# Designing a minibinder against an ArsR family regulator

The target was an ArsR family transcriptional regulator from Alphaproteobacteria.

Target sequence: MTADSAFLAHLKEDRRLVVLRLLKEAGGSANDSILEVGLQQLGHRRGLTREVVRTELEWLKERRLVTLEMFKDTVMVASITARGASVADGHEKVEGVKVPSIF

Starting binder: DEEEESKKWLKKLLKEMEEDYKILMEMLKEDPPPDEKKVKKIMAQFNKLDKFMKKFRKFLEELEEEEEE

Here is the predicted structure of the unmutated complex.
């Protein structure tokens, strides 16, 4: 694994944790354009598109960290699950999601 | 230069949120309308989109006013 590949893996792990935290802050759900805004405000600007956000959301769904609903094939609404909330709080570990700092 | 890229980003993100808002509004106007559960989900996303669109419109206005000086 090259240094660039390791960096990209860590970036993805961080984005996934941030998405889960953004969902918690939004009251449990948010659509993809809102999540894109939140990620960009936290410094995830380069290479971030709506499609990238949707890719990360599908990854999280496959691991049962979120559920997804599509409105009119355009608005993807993600809802955090109890497992997703536990991962965001550091109470459960899932490979591919950054472990939050613990006290 | 960096300011111009930031304005381009803000306009893109604002446009995406505005399109999502329009889509959700169109769903509320369908005949037959969405059921009560779906209406609640749509309204929750409206509130979030409205909040962010107002914030970003205001921020974009501030950037354009500074540029016009």
């Amino acid at each position: 694994m090259t240094a660039d590949s390791a960096f990209l893996a860590h970036l993805k792990e961080d984005r996934r944790l941030v998405v889960l935290r953004l969902l918690k802050e939004a009251g449990g759900s948010a659509n993809d354009s809102i999540l894109e805004v939140g990620l960009q405000q936290l410094g995830h600007r380069r290479g971030l598109t709506r499609e990238v956000v949707r890719t990360e959301l599908e990854w999280l769904k496959e691991r049962r960290l979120v559920t997804l609903e599509m409105f009119k094939d355009t608005v993807m609404v993600a809802s955090i699950t109890a497992r997703g909330a536990s991962v965001a709080d550091g109470h459960e570990k899932v490979e591919g999601v950054k472990v939050p700092s613990i006290f | 230069d960096e300011e111009e890229e930031s304005k381009k980003w803000l306009k893109k993100l604002l446009k995406e949120m505005e399109e999502d808002y329009k889509i959700l509004m169109e769903m509320l106007k369908e005949d037959p309308p969405p059921d009560e559960k779906k209406v609640k989900k749509i309204m929750a996303q409206f509130n979030k989109l409205d909040k962010f669109m107002k914030k970003f419109r205001k921020f974009l206005e501030e950037l354009e006013e500074e540029e016009e000086e």

Nothing here was tested at the bench: all structures and effects on binding are a model's predictions.

## Hydrophobic patches around target Ile34 and Phe71

The first mutant, K48Q/F52M, ranked better than the starting binder and became the reference. On the binder's second helix, Gln48 kept lysine's hydrogen bonds to the backbone of target Ala26 and Ser29, while Met52 covered target Ile34 and Val37 as phenylalanine had. Binder Gln45 gained a hydrogen bond to target Asn31, and binder Asp20 lost its own. Neither change could be credited separately.

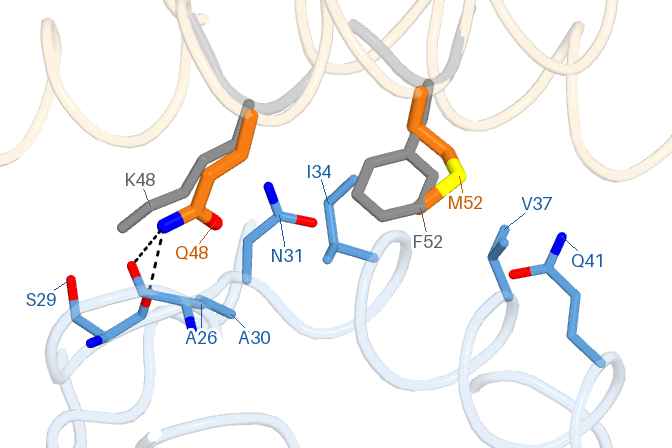
K48Q/F52M near target Ala26, Ser29, Ile34 and Val37, with old side chains in gray, new ones in orange and target residues in blue. Throughout, dashed lines are the polar contacts of just the one model drawn; the text follows the consensus of the predictions, so the two can differ.

K38H/F56L scored about level with the reference and was set aside. His38 stayed against target Phe71 and added a hydrogen bond to target Glu69, but the smaller Leu56 only grazed target Val37, where phenylalanine had packed. The two effects may have offset each other.

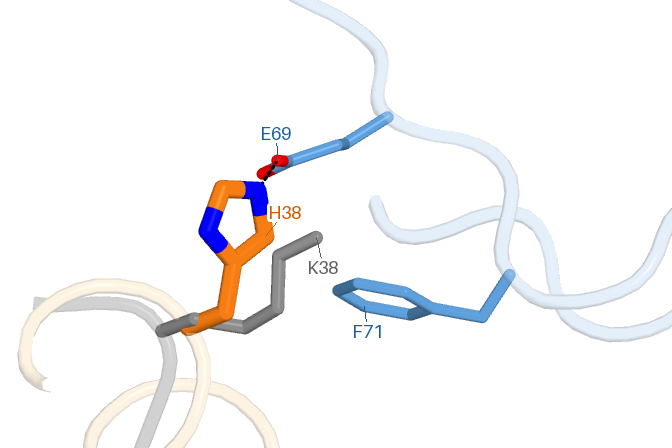
K38H beside target Glu69 and Phe71.

For I23V/I42L, the predicted effect was neutral, leaving the reference in place. Val23, on the first helix, still reached target Lys72, Thr74 and Val75, and Leu42 still met target Phe71. These modest changes in aliphatic shape appeared to be tolerated.

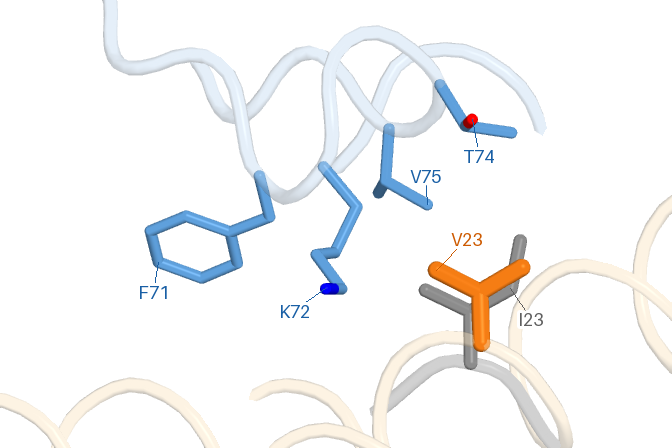
I23V among target Phe71, Lys72, Thr74 and Val75.

M52V alone made no appreciable difference to the ranking and was not kept. Valine touched target Ile34 and Val37 just as methionine had, suggesting that a short hydrophobic side chain sufficed there.

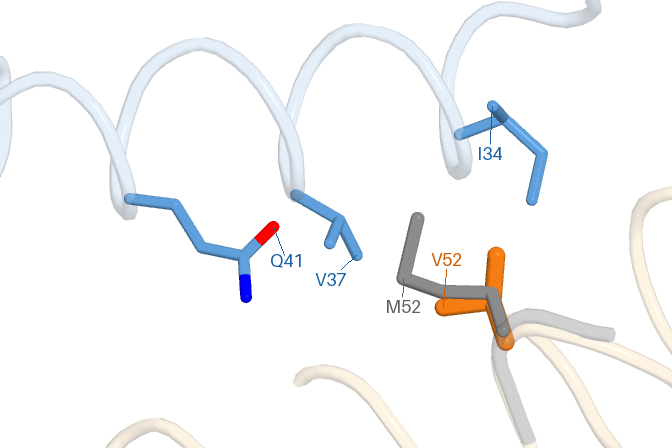
M52V facing target Ile34, Val37 and Gln41.

E5R/M27V/I42V/L49S gave a predicted loss and was discarded. Position 5 made no lasting contact either way, and both valines retained target Phe71. Ser49, however, scarcely reached target Ile34, which leucine had covered, and binder Met17 lost target Val37. Thinner hydrophobic packing was a plausible cause.

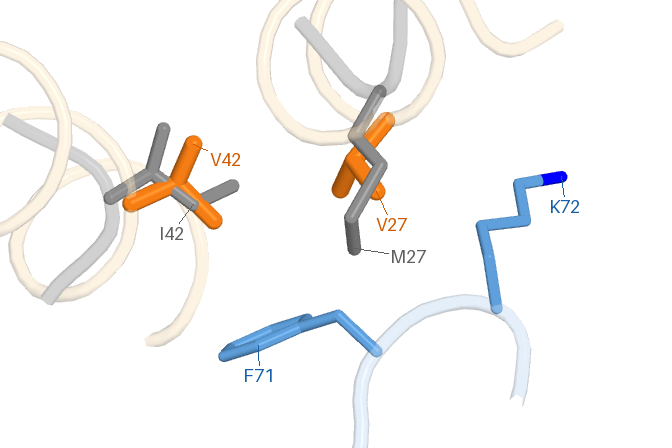
M27V/I42V next to target Phe71 and Lys72.

## The polar face near target Ser33 and Arg50

D20W/I42T ranked far worse and was dropped; no reliable bound arrangement emerged. Binder Asp20 had made a hydrogen bond to target Ser33 and a salt bridge to target Arg50. Tryptophan may have been too bulky for that polar site, and threonine also brought a hydroxyl to a position that had packed against target Phe71.

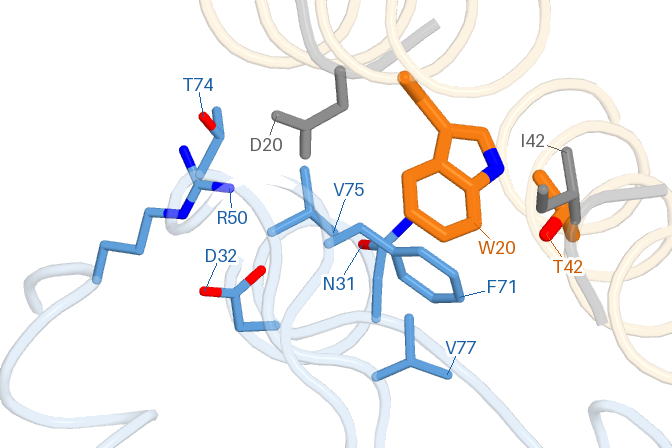
D20W/I42T with target Asp32, Arg50, Phe71 and Val75.

E16R/I42L/L49P/M52Y was inferior by the score, so the reference stood. Arg16 turned a like-charge approach to target Glu36 into a salt bridge, but lay near the positive target Arg50. The binder shifted: Leu42 added target Ala30 and Val77, and Tyr52 exchanged target Val37 for Ala26. Pro49 lost target Ile34, and binder Gln45 lost its bonds to target Asn31. Proline, lacking a backbone NH, may have distorted the second helix.

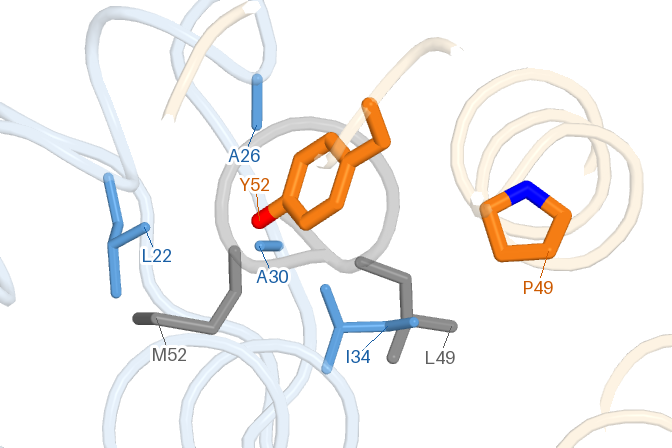
M52Y/L49P near target Ala26, Ala30 and Ile34, with the old binder overlaid on the new pose.

The predicted effect of L49N was positive, and this mutant became the reference. Leucine had only packed against target Ile34; asparagine preserved that contact and added hydrogen bonds to target Asn31 and Ser33. Its amide, both donor and acceptor, apparently suited this boundary between polar and hydrophobic surface. Binder Ser6 also gained a hydrogen bond to target Arg45.

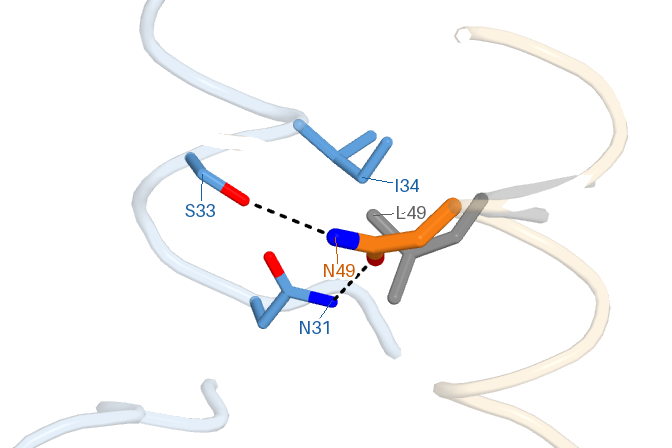
L49N beside target Asn31, Ser33 and Ile34.

L13M/M27I/E30S/F56A ranked worse and went no further. Met13 traded target Gln40 for Ser33, while Ile27 kept methionine's partners. Ser30, in the binder's loop, gave up the salt bridge to target Lys72, and Ala56 no longer reached target Val37. Either loss could have contributed.

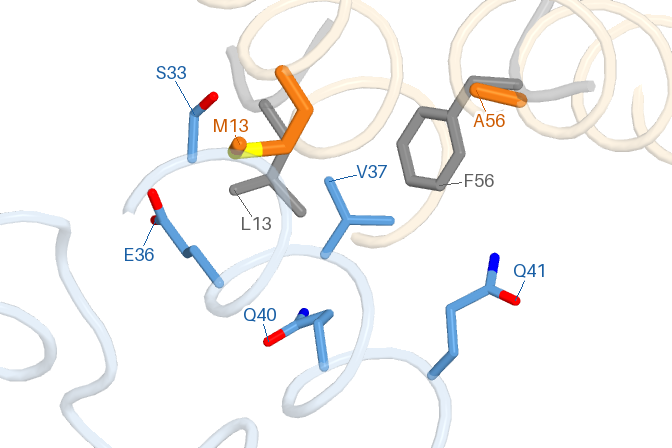
L13M/F56A around target Ser33, Glu36, Val37 and Gln40.

With L24K/N49R came a large predicted loss, and the mutant, which could not be placed confidently, was rejected. Lysine put a charge where binder Leu24 had rested on target Phe71. Arginine replaced the compact amide bonded to target Asn31 and Ser33. Both were probably poor fits, but their effects were not separated.

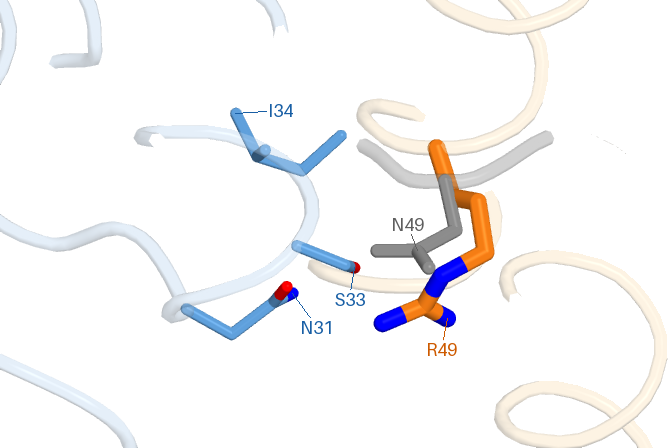
N49R overlaid on the earlier design's pose, near target Asn31, Ser33 and Ile34.

S6D/D20S was superior by the score and took over as the reference. Asp6 formed a salt bridge with target Arg45, where serine had offered a hydrogen bond. Ser20 gave up contact with target Ser33 and Val75 and held target Arg50 by a hydrogen bond instead of a salt bridge, but it removed a negative charge close to target Asp32. Relief of that repulsion, the new ion pair, or both could explain the predicted gain.

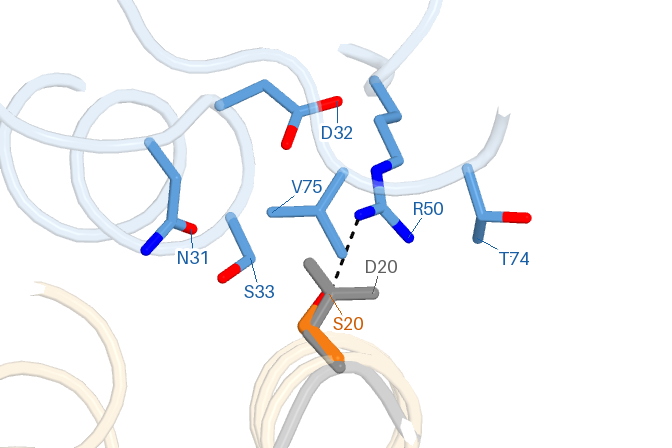
D20S among target Asp32, Ser33, Arg50 and Val75.

## The target strands and the rim of the interface

L24V/K38Y/K41E/I42V proved far inferior by the score, lacked a dependable pose and was abandoned. Binder positions 24, 38 and 42 had all touched target Phe71, so their packing was reshaped at once. Lys41 had paired with target Glu69, which a glutamate would be expected to repel.

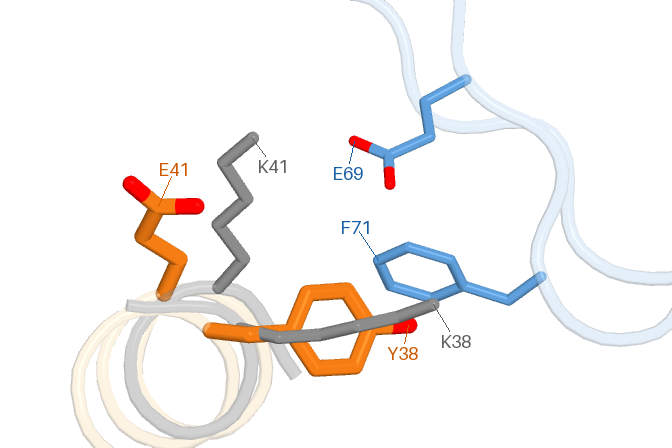
K38Y/K41E overlaid on the earlier design's pose, beside target Glu69 and Phe71.

L10A left the ranking essentially unchanged and was not adopted. Binder Leu10 had merely brushed target Gln40, so alanine had little to lose. Neighboring Trp9 lost packing against target Gln40 and Leu48, while binder Lys12 gained a salt bridge to target Glu36.

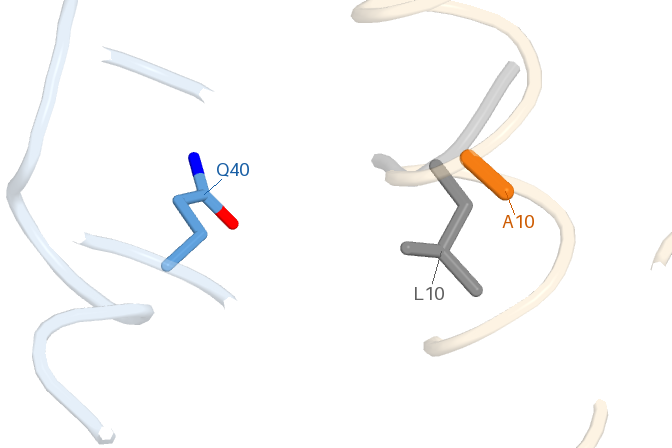
L10A near target Gln40.

For I42F, the predicted effect was strongly negative, and the reference stayed. Isoleucine had packed against target Phe71, whereas the mutant had no convincing bound pose. Since leucine had been tolerated here, the larger, rigid ring probably lacked room, and this single change was enough to upset the modelled complex.

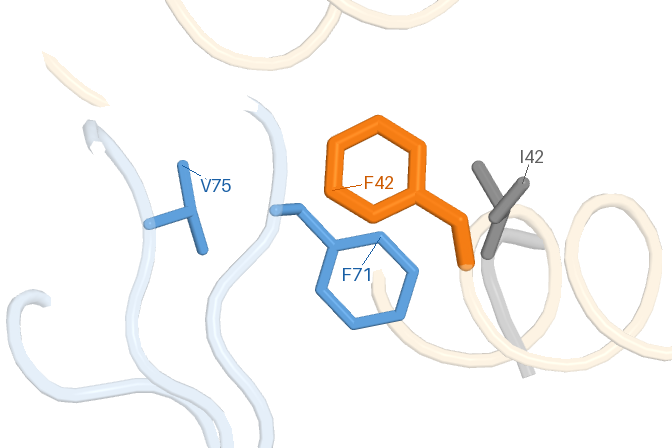
I42F by target Phe71 and Val75.

Q45T/M52L ranked much worse, with no trustworthy pose, and was not carried forward. Binder Gln45 had packed against target Ala30 and Val77 and bonded to both the backbone and side chain of target Asn31. Threonine was probably too short to do the same. Position 52 had already accepted phenylalanine, methionine and valine, making leucine the less likely cause, though it was not tested alone.

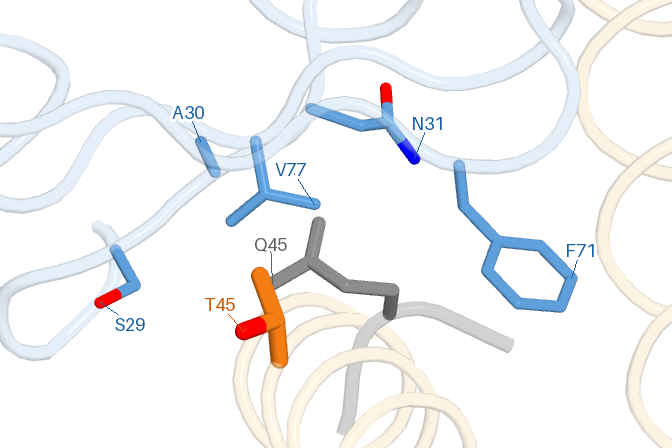
Q45T among target Ser29, Ala30, Asn31 and Val77.

W9T/E16G/N49T/K51A was about even with the reference and did not replace it. Thr9 lost most of tryptophan's packing on target Gln40, Arg45 and Leu48, and Thr49 retained only the bond to target Asn31. In possible compensation, Gly16 removed a like charge near target Glu36 and bonded through its backbone to target Arg50, while binder Ser20 gained target Ser33 and Val75. Position 51 remained out of contact.

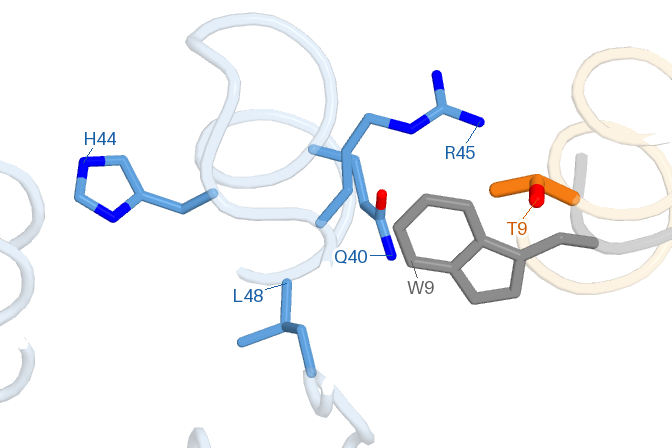
W9T facing target Gln40, His44, Arg45 and Leu48.

D1S/V39A/K41L/I42V gave a predicted gain and became the reference. Binder positions 1 and 39 had no persistent target contacts before or after, and Val42 kept target Phe71. Leu41 exchanged the salt bridge with target Glu69 for packing on target Phe71 and Val77. Covering hydrophobic surface may have been worth more than that ion pair, although no mutant isolated this change.

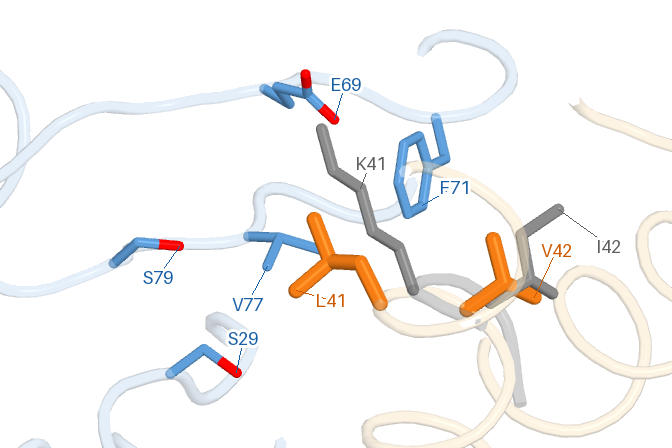
K41L/I42V beside target Glu69, Phe71 and Val77.

## The interface as a whole

That last mutant was the best overall, ranking far better than the start with a confidently predicted interface. It carried D1S/S6D/D20S/V39A/K41L/I42V/K48Q/L49N/F52M.

Final binder: SEEEEDKKWLKKLLKEMEESYKILMEMLKEDPPPDEKKAKLVMAQFNQNDKMMKKFRKFLEELEEEEEE

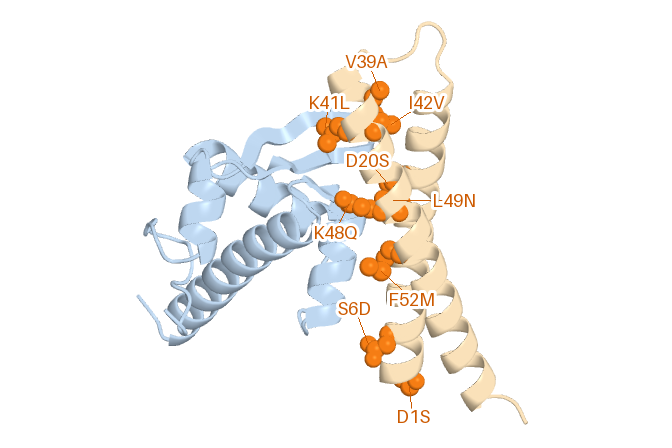
The final complex, with the target in pale blue, the binder in pale orange and side chains that differ from the start as orange spheres.

The predictions favored aliphatic side chains around target Phe71, supplied by binder Leu24, Met27, Leu41 and Val42, with Ile23 on the adjoining hairpin. Over target Ile34 and Val37 they favored hydrophobic cover from binder Leu13, Met17, Met52 and Phe56, with some latitude in size at 52.

Between these patches, the favored side chains were neutral and polar: binder Gln45, Gln48 and Asn49 bonded to target Ser29, Asn31 and Ser33, and a small Ser20 met target Arg50. Binder Glu30 paired with target Lys72 at the edge. Asp6 may also help, though its salt bridge to target Arg45 was not among the final contacts.

The clearest thing to avoid was an aromatic ring at binder position 42. On the less certain evidence of combined changes, the predictions also disfavored bulk at 20, charge at 24, an acid at 41, a shorter side chain at 45, serine, proline or arginine at 49, and removing the side-chain contacts of 30 and 56 together.